# Mutating a minibinder against a MarR family regulator

The target was a MarR family transcriptional regulator from Lactobacillaceae.

Target sequence: MNKDEHLYDELCLSIYNTNRYFHHLYGYVLEKYDLSYLQYMSLLIIYKQNSVKLMDIGAELELSSNTLTPVIEKLVNKSWIIKVQSSQDRRVKVLKMSDQKVTTFERILYEIRIMRDNLIHQSGRPIEEVLRENQALNQVLKKMIQEKKRYEDEL

Starting binder sequence: MMTREELLEALLERLEEAKGRQSPEDFVRSVKAFARRQGLRPPPKSEDDVEEQLAIALDLGDEAALAFVVDFYLDQ

The predicted pose of the binder on its target:
């Protein structure tokens, strides 16, 4: 049996499980704040950029506006974000974190950082190298998917 | 009671029927209604995650997202 063929299956399964385990671990922090993982990721983008359009969040997460609109509406209803009109184009709304939630979000970031620091400590692996390797793989996978979509769209 | 494989197969079939035809919100509603008829409910703290994974599955055609959904419904 070809050992390399077995490793491809193991890689796919490993990545699938890694994603599930991160989602689970973040859940221990986020459930205390009544936030989903995607709600958290949306908040993180808004926090880091101070204000963003819905489309910018979609581009970062590679999700459509249809997928993100309900997520954003829930965050508005939970008073995590506000919608404000852009001063440059009144037809465009930008999303901003509510001033009253910034300190709470920073507490969430601190709790997640503690969890991630524990991961790094227990794994003994340099996190920068792990991240770089994963990002490099993702760039190749993304390129392959984009080439496949262009081909299938032409048929 | 549905097995993991039966639930996953049912969700995959629903995903294929929804592609290009349903909004994420309608798809989510349809799947939740189906699961409820089967006597399945996720933990309340997982409900947003279930809805969001279903929306991701439709948006990206991502079958792995359906496995998350199955886990939320069947793993307690």
């Amino acid at each position: 049996m070809n050992k390399d063929e077995h490793l491809y299956d193991e890689l796919c399964l490993s990545i699938y499980n890694t994603n599930r385990y991160f989602h689970h671990l973040y859940g221990y922090v986020l459930e205390k704040y009544d936030l989903s993982y995607l709600q958290y990721m949306s908040l993180l983008i808004i926090y880091k950029q101070n204000s963003v359009k819905l489309m910018d969040i979609g581009a970062e997460l590679e999700l459509s506006s249809n997928t993100l609109t309900p997520v954003i509406e829930k965050l508005v209803n939970k008073s995590w974000i506000i919608k404000v009109q852009s001063s440059q184009d009144r037809r465009v709304k930008v999303l901003k974190m509510s001033d009253q939630k910034v300190t709470t979000f920073e507490r969430i970031l601190y709790e997640i950082r503690i969890m991630r620091d524990n991961l790094i400590h227990q794994s003994g692996r340099p996190i920068e190298e792990v991240l770089r390797e994963n990002q490099a793989l993702n760039q190749v996978l993304k390129k392959m998917i984009q080439e496949k979509k262009r081909y299938e769209d032409e048929l | 009671m549905m097995t993991r494989e039966e639930l996953l197969e049912a969700l995959l079939e629903r995903l294929e029927e929804a592609k290009g035809r349903q909004s994420p919100e309608d798809f989510v509603r349809s799947v939740k209604a189906f699961a409820r008829r089967q006597g399945l409910r996720p933990p309340p703290k997982s409900e947003d995650d279930v809805e969001e994974q279903l929306a991701i599955a439709l948006d990206l055609g991502d079958e792995a997202a359906l496995a998350f959904v199955v886990d939320f419904y069947l793993d307690q």

All structures and effects on binding described here were computed, and none was measured in an experiment.

## Step 1: Q53W and I56L

Both mutations lay in helix 3 of the binder, where Q53 grazed the target's H23 and I56 rested against its L63. Predicted binding was essentially unchanged, so the starting design remained the parent sequence, the best design so far and the basis for the next step. W53 lay against H23, L56 kept the L63 contact, and binder E52 gained a salt bridge to target K74, all without a clear net benefit.

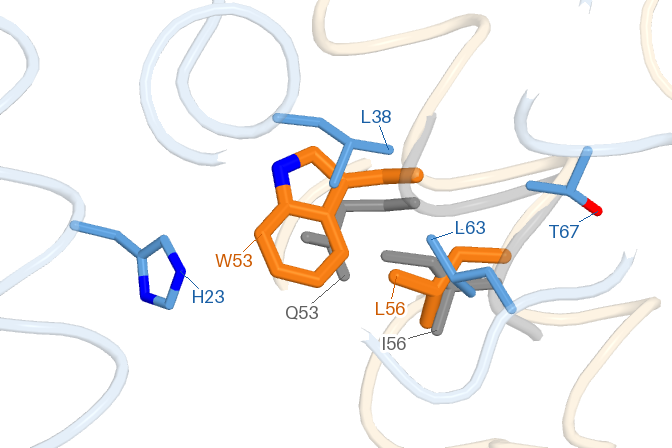
Q53W and I56L beside target H23, L38, L63 and T67, with old side chains in gray, new ones in orange and target residues in blue. Only one of the repeated predictions is pictured each time, with dashes for its possible hydrogen bonds; the discussion ignores those that don't recur across predictions.

## Step 2: E52R and A67V

Binder E52, in helix 3, hydrogen-bonded to target S36 and Q39 and lay against L38 and V71, while A67, in helix 4, touched target Y16. The modelled interaction became far weaker, and the pair was dropped. The binder could not be placed reliably, so its new contacts were unknown. A long, positive arginine plausibly disrupted the site that had held a carboxylate, although crowding by the valine could also have contributed.

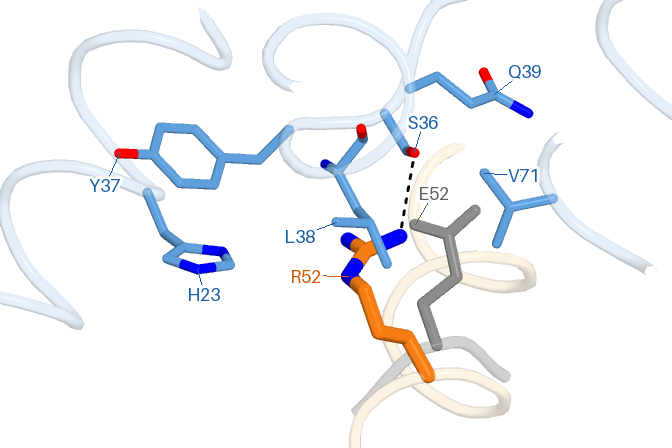
E52R with target H23, S36, Y37, L38, Q39 and V71.

## Step 3: K45N

K45, in a binder loop, leaned on target E31 and formed a salt bridge with it. Replacing it with asparagine made little difference to predicted binding, and the parent sequence kept its lysine. N45 still touched E31 without the charge pairing, which suggested that this salt bridge contributed little.

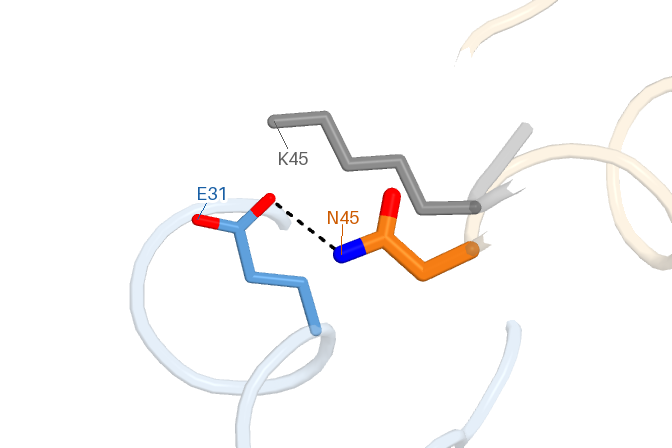
K45N next to target E31.

## Step 4: A55S and D75E

Binder A55, in helix 3, only brushed target T67, and D75, in the loop at the binder's C terminus, was similarly marginal to target R20. The modelled interaction held level, and neither mutation was kept. S55 remained at the fringe of T67 and E75 skimmed target H24, so neither found a firm partner.

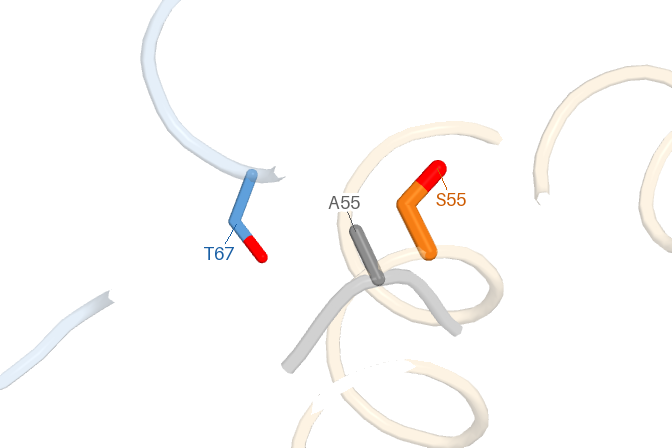
A55S next to target T67.

## Step 5: S46R

The binder's loop residue S46 had no lasting contact with the target. Arginine here was predicted to improve binding, and S46R entered the parent sequence. R46 lay against target E31 and formed a salt bridge with it. The likely advantage was a long, positive side chain that could reach polar partners beyond the range of serine.

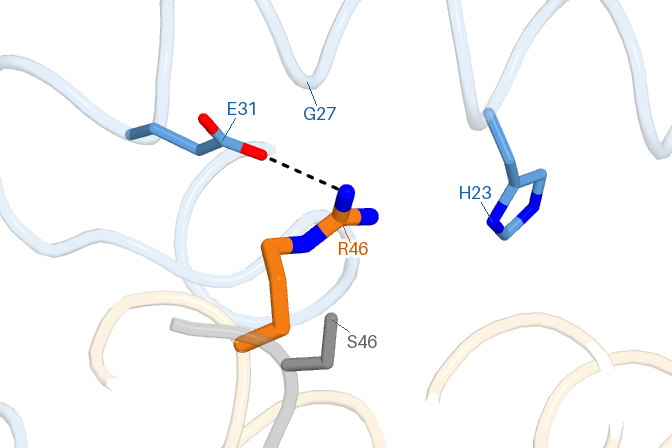
S46R with target H23, G27 and E31.

## Step 6: E52D and L54A

In binder helix 3, E52 hydrogen-bonded to target S36 and Q39 and touched L38 and V71, whereas L54 had no consistent target partner. The modelled interaction grew stronger, and both mutations were carried forward. D52 retained the S36 hydrogen bond and the L38 contact but let go of Q39 and V71. A shorter acid may have fitted more comfortably, but the contacts did not explain the gain, and L54A may have had a part in it.

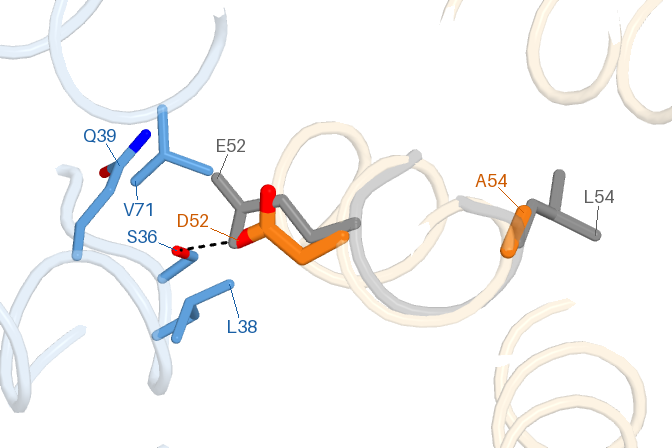
E52D and L54A with target S36, L38, Q39 and V71.

## Step 7: E51K and F68A

Binder E51, in helix 3, formed a salt bridge with target K74, and F68, in helix 4, lay across target N19, R20 and H23. Together the mutations were predicted to impair binding and were discarded. K51 put a positive charge close to K74, while A68 no longer reached the target consistently. Charge repulsion, lost packing or both could have caused the decline.

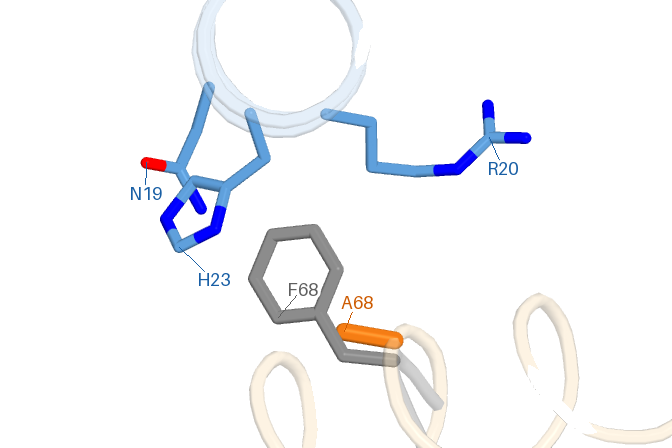
F68A with target N19, R20 and H23.

## Step 8: A64V and D71N

In helix 4 of the parent sequence, A64 lightly touched target Y16 and D71 made a salt bridge with target R20. Predicted binding stayed about where it was, and the pair was not adopted. V64 made fuller contact with Y16, but N71 only skimmed Y16 and R20. Better packing may have offset the lost salt bridge, or neither change may have mattered much.

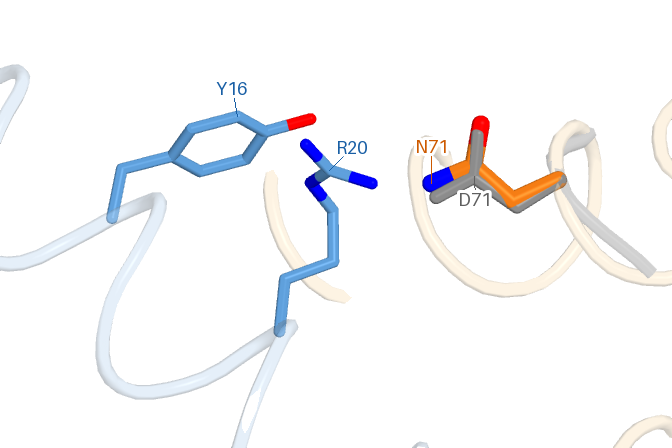
D71N with target Y16 and R20.

## Step 9: E25Y

E25, in binder helix 2, made glancing contact with target P70. With tyrosine there, the modelled interaction was about as strong as before, so the parent sequence stood. Y25 settled against P70, as aromatic rings often do with proline, but this contact apparently added little.

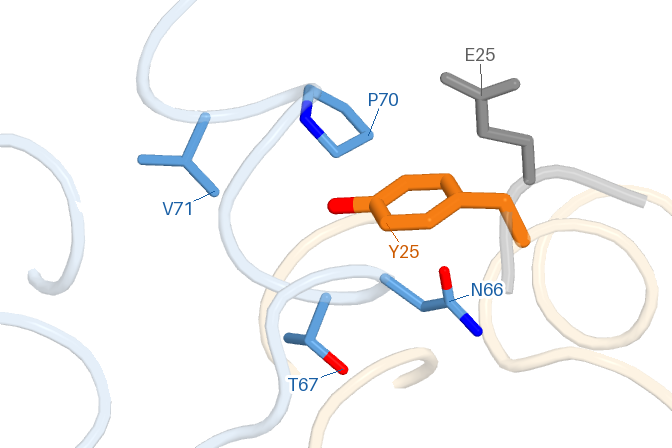
E25Y with target N66, T67, P70 and V71.

## Step 10: F68L and D75N

Binder F68, in helix 4, covered target N19, R20 and H23, while the loop residue D75 just reached R20. The pair was predicted to improve binding and joined the parent sequence.

L68 stayed against R20 and H23, and N75 had no regular target contact. Nearby, binder D71 now touched and hydrogen-bonded to target H24, and the backbone of binder Q76 also hydrogen-bonded to H24. The smaller leucine may have let the end of the binder settle closer while preserving some packing, though its effect could not be separated from that of D75N.

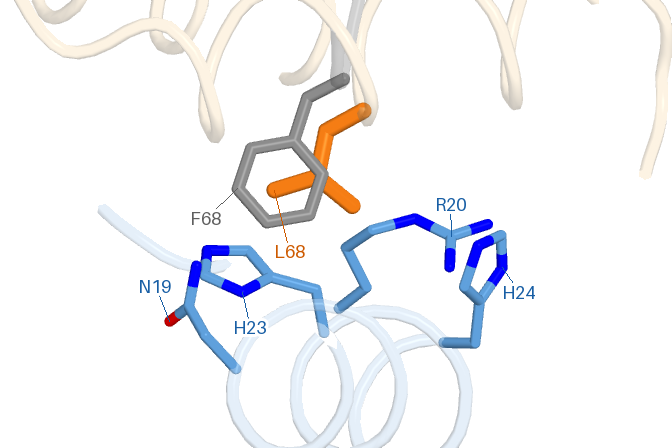
F68L with target N19, R20, H23 and H24.

## Step 11: A64Y

Binder A64, in helix 4, now sat against target Y16. Swapping it for tyrosine had no clear effect on predicted binding, and alanine was retained. Y64 also lay against Y16, so the site appeared to have room for a large ring without rewarding it.

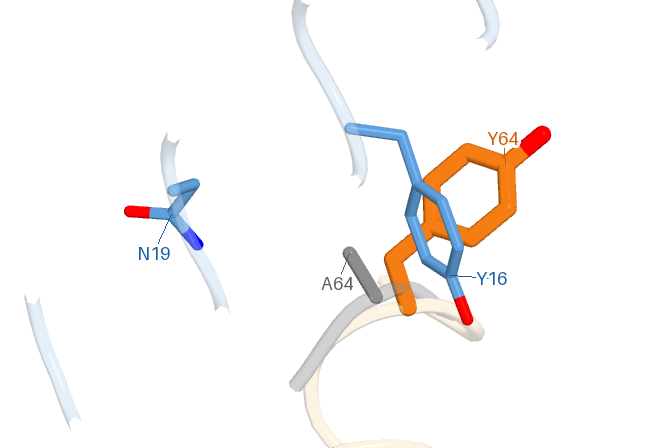
A64Y with target Y16 and N19.

## Step 12: P24I

P24, in binder helix 2, rested on target N66. Isoleucine strengthened the modelled interaction and was carried forward. I24 touched target T67 as well as N66, while elsewhere binder R46 lost its salt bridge to target E31. The branched side chain probably covered this patch more fully, although removing proline could also have altered the local backbone.

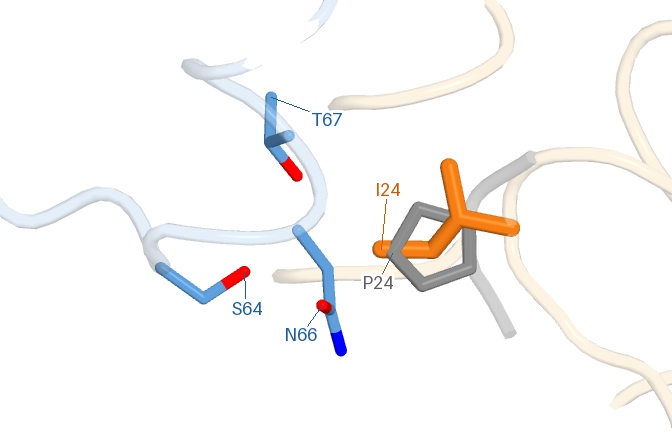
P24I with target S64, N66 and T67.

## Step 13: D59E

Binder D59, in helix 3, hydrogen-bonded to the backbone and side chain of target S64, and both touched and hydrogen-bonded to target T67. Lengthening it to glutamate left predicted binding much the same, and D59 stayed. E59 preserved those hydrogen bonds while shifting its packing to target L63 and S64. Either acid seemed able to place a carboxylate at this site.

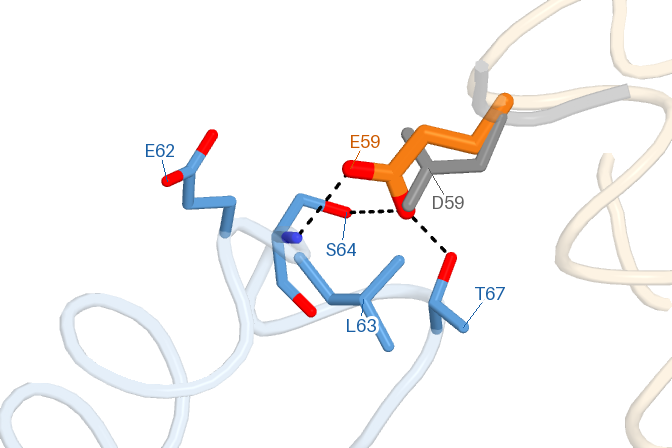
D59E with target E62, L63, S64 and T67.

## Step 14: D59E and L60R

This step paired the same mutation of D59, the partner of target S64 and T67, with one at its helix 3 neighbour L60, which lay against target L63. The modelled interaction scarcely changed in strength, and neither was kept. E59 behaved as before, while R60 exchanged the L63 contact for hydrogen bonds to the backbone of target L61 and E62. Since D59E alone had been neutral, these bonds may have roughly compensated for the lost hydrophobic contact.

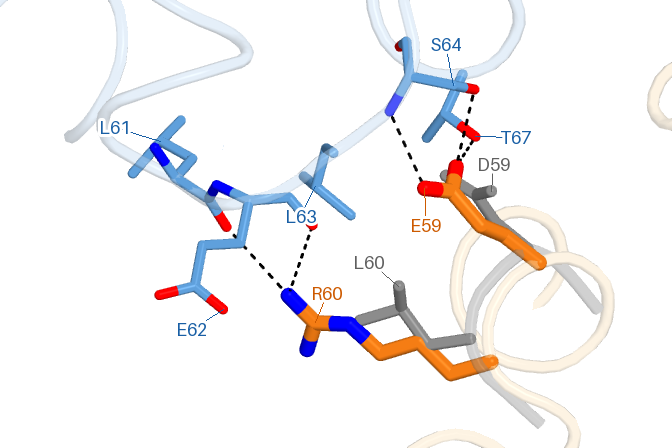
D59E and L60R with target L61, E62, L63, S64 and T67.

## Step 15: E9K and L60K

Binder E9, in helix 1, made no persistent contact with the target, and L60, in helix 3, touched target L63. The predicted effect on binding was negligible, leaving the parent sequence as it was. K9 found no partner, whereas K60 kept the L63 contact and hydrogen-bonded to the backbone of target E62. The hydrocarbon portion of lysine probably stood in for leucine.

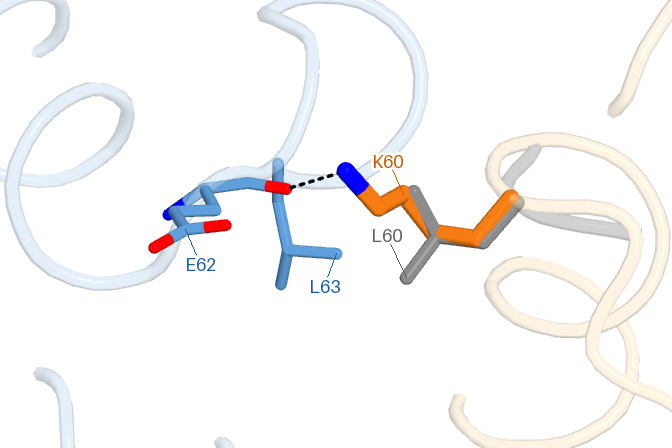
L60K with target E62 and L63.

## Step 16: L8F and E51I

L8, in binder helix 1, grazed target Y16, and E51, in helix 3, held its salt bridge to target K74. The modelled interaction weakened, and both mutations were set aside. F8 had no stable target contact, and I51 only brushed K74. Loss of the salt bridge was a likely cause, consistent with step 7, but E51 had been changed alongside another residue both times.

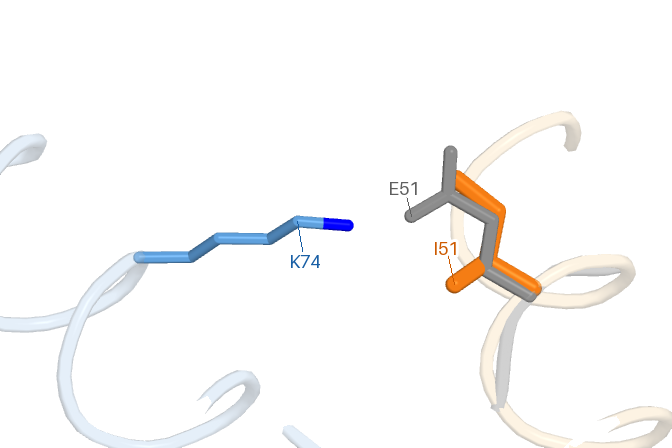
E51I next to target K74.

## Step 17: R46F

In the parent sequence, the loop residue R46 now hydrogen-bonded to the backbone of target H23. Phenylalanine was predicted to impair binding, so arginine remained. F46 made no sustained contact with the target, and a salt bridge gained between binder K45 and target E31 did not make up the difference. The position seemed to need hydrogen-bonding ability as well as reach, which an aromatic hydrocarbon could not supply.

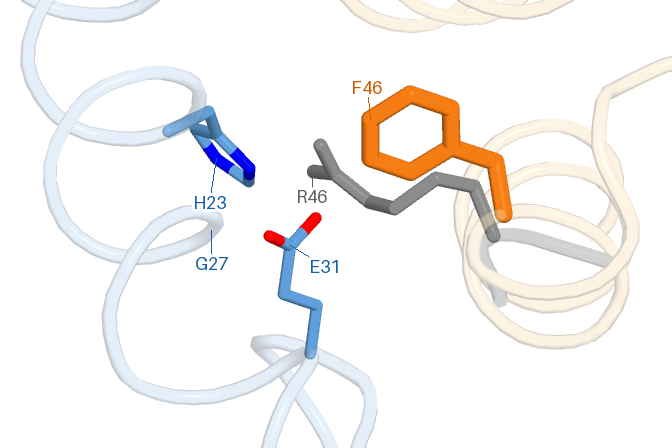
R46F with target H23, G27 and E31.

## Step 18: L8K and D52G

Binder L8, in helix 1, lay at the edge of target Y16, while D52, in helix 3, hydrogen-bonded to target S36 and touched L38. The result was a weaker modelled interaction, and the pair was rejected. K8 hydrogen-bonded to Y16 and binder I56 gained contact with L38, but G52 lost the S36 bond and hardly reached L38. Removing the acid, or placing a flexible glycine in a helix, probably outweighed the new contacts, though a cost from L8K could not be excluded.

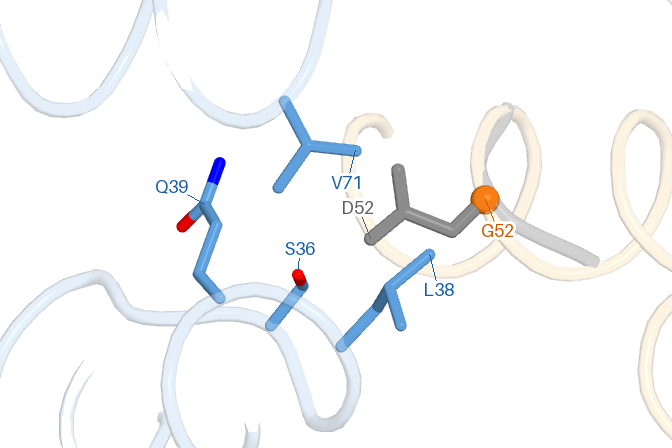
D52G with target S36, L38, Q39 and V71.

## The design with P24I, S46R, E52D, L54A, F68L and D75N

The best design overall was the parent sequence established in step 12. Its modelled interaction was far stronger than that of the starting binder, and its interface was predicted with confidence.

Final binder sequence: MMTREELLEALLERLEEAKGRQSIEDFVRSVKAFARRQGLRPPPKREDDVEDQAAIALDLGDEAALALVVDFYLNQ

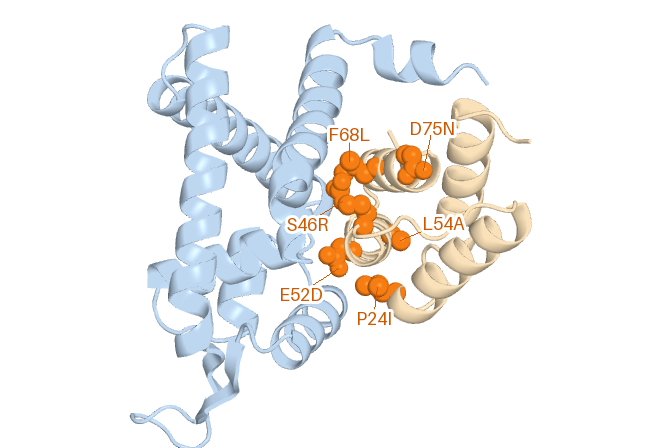
The final complex, with the target in pale blue, the binder in pale orange and the side chains that differ from the start as orange spheres.

## What the predictions favored

The predictions favored an acidic face along binder helix 3. D48 formed salt bridges with target K74 and K78 and hydrogen-bonded to Q39, while binder D49 touched target S36 and bonded to the backbone of Y37; neither acid was varied. Binder E51 paired with target K74, D52 with target S36, and D59 with target S64 and T67. Aspartate at 52 did best, in combination with L54A, whereas either acid served at 59.

Around these polar contacts, the models favored medium-sized hydrophobic side chains: I24 against target N66 and T67, isoleucine or leucine at 56 against target L63, and L68, introduced with D75N, against target R20 and H23. Binder D71 engaged target R20 and H24 alongside them. At loop position 46, arginine outperformed serine and phenylalanine, probably by combining length with hydrogen bonding. Binder position 60 tolerated long basic residues, and extra bulk at 25, 53 or 64 brought no predicted benefit.

The predictions argued against positive or hydrophobic replacements for binder E51, arginine or glycine at 52, alanine at 68 and phenylalanine at 46. Only the last was tested alone, so the other warnings remained inferences from paired mutations.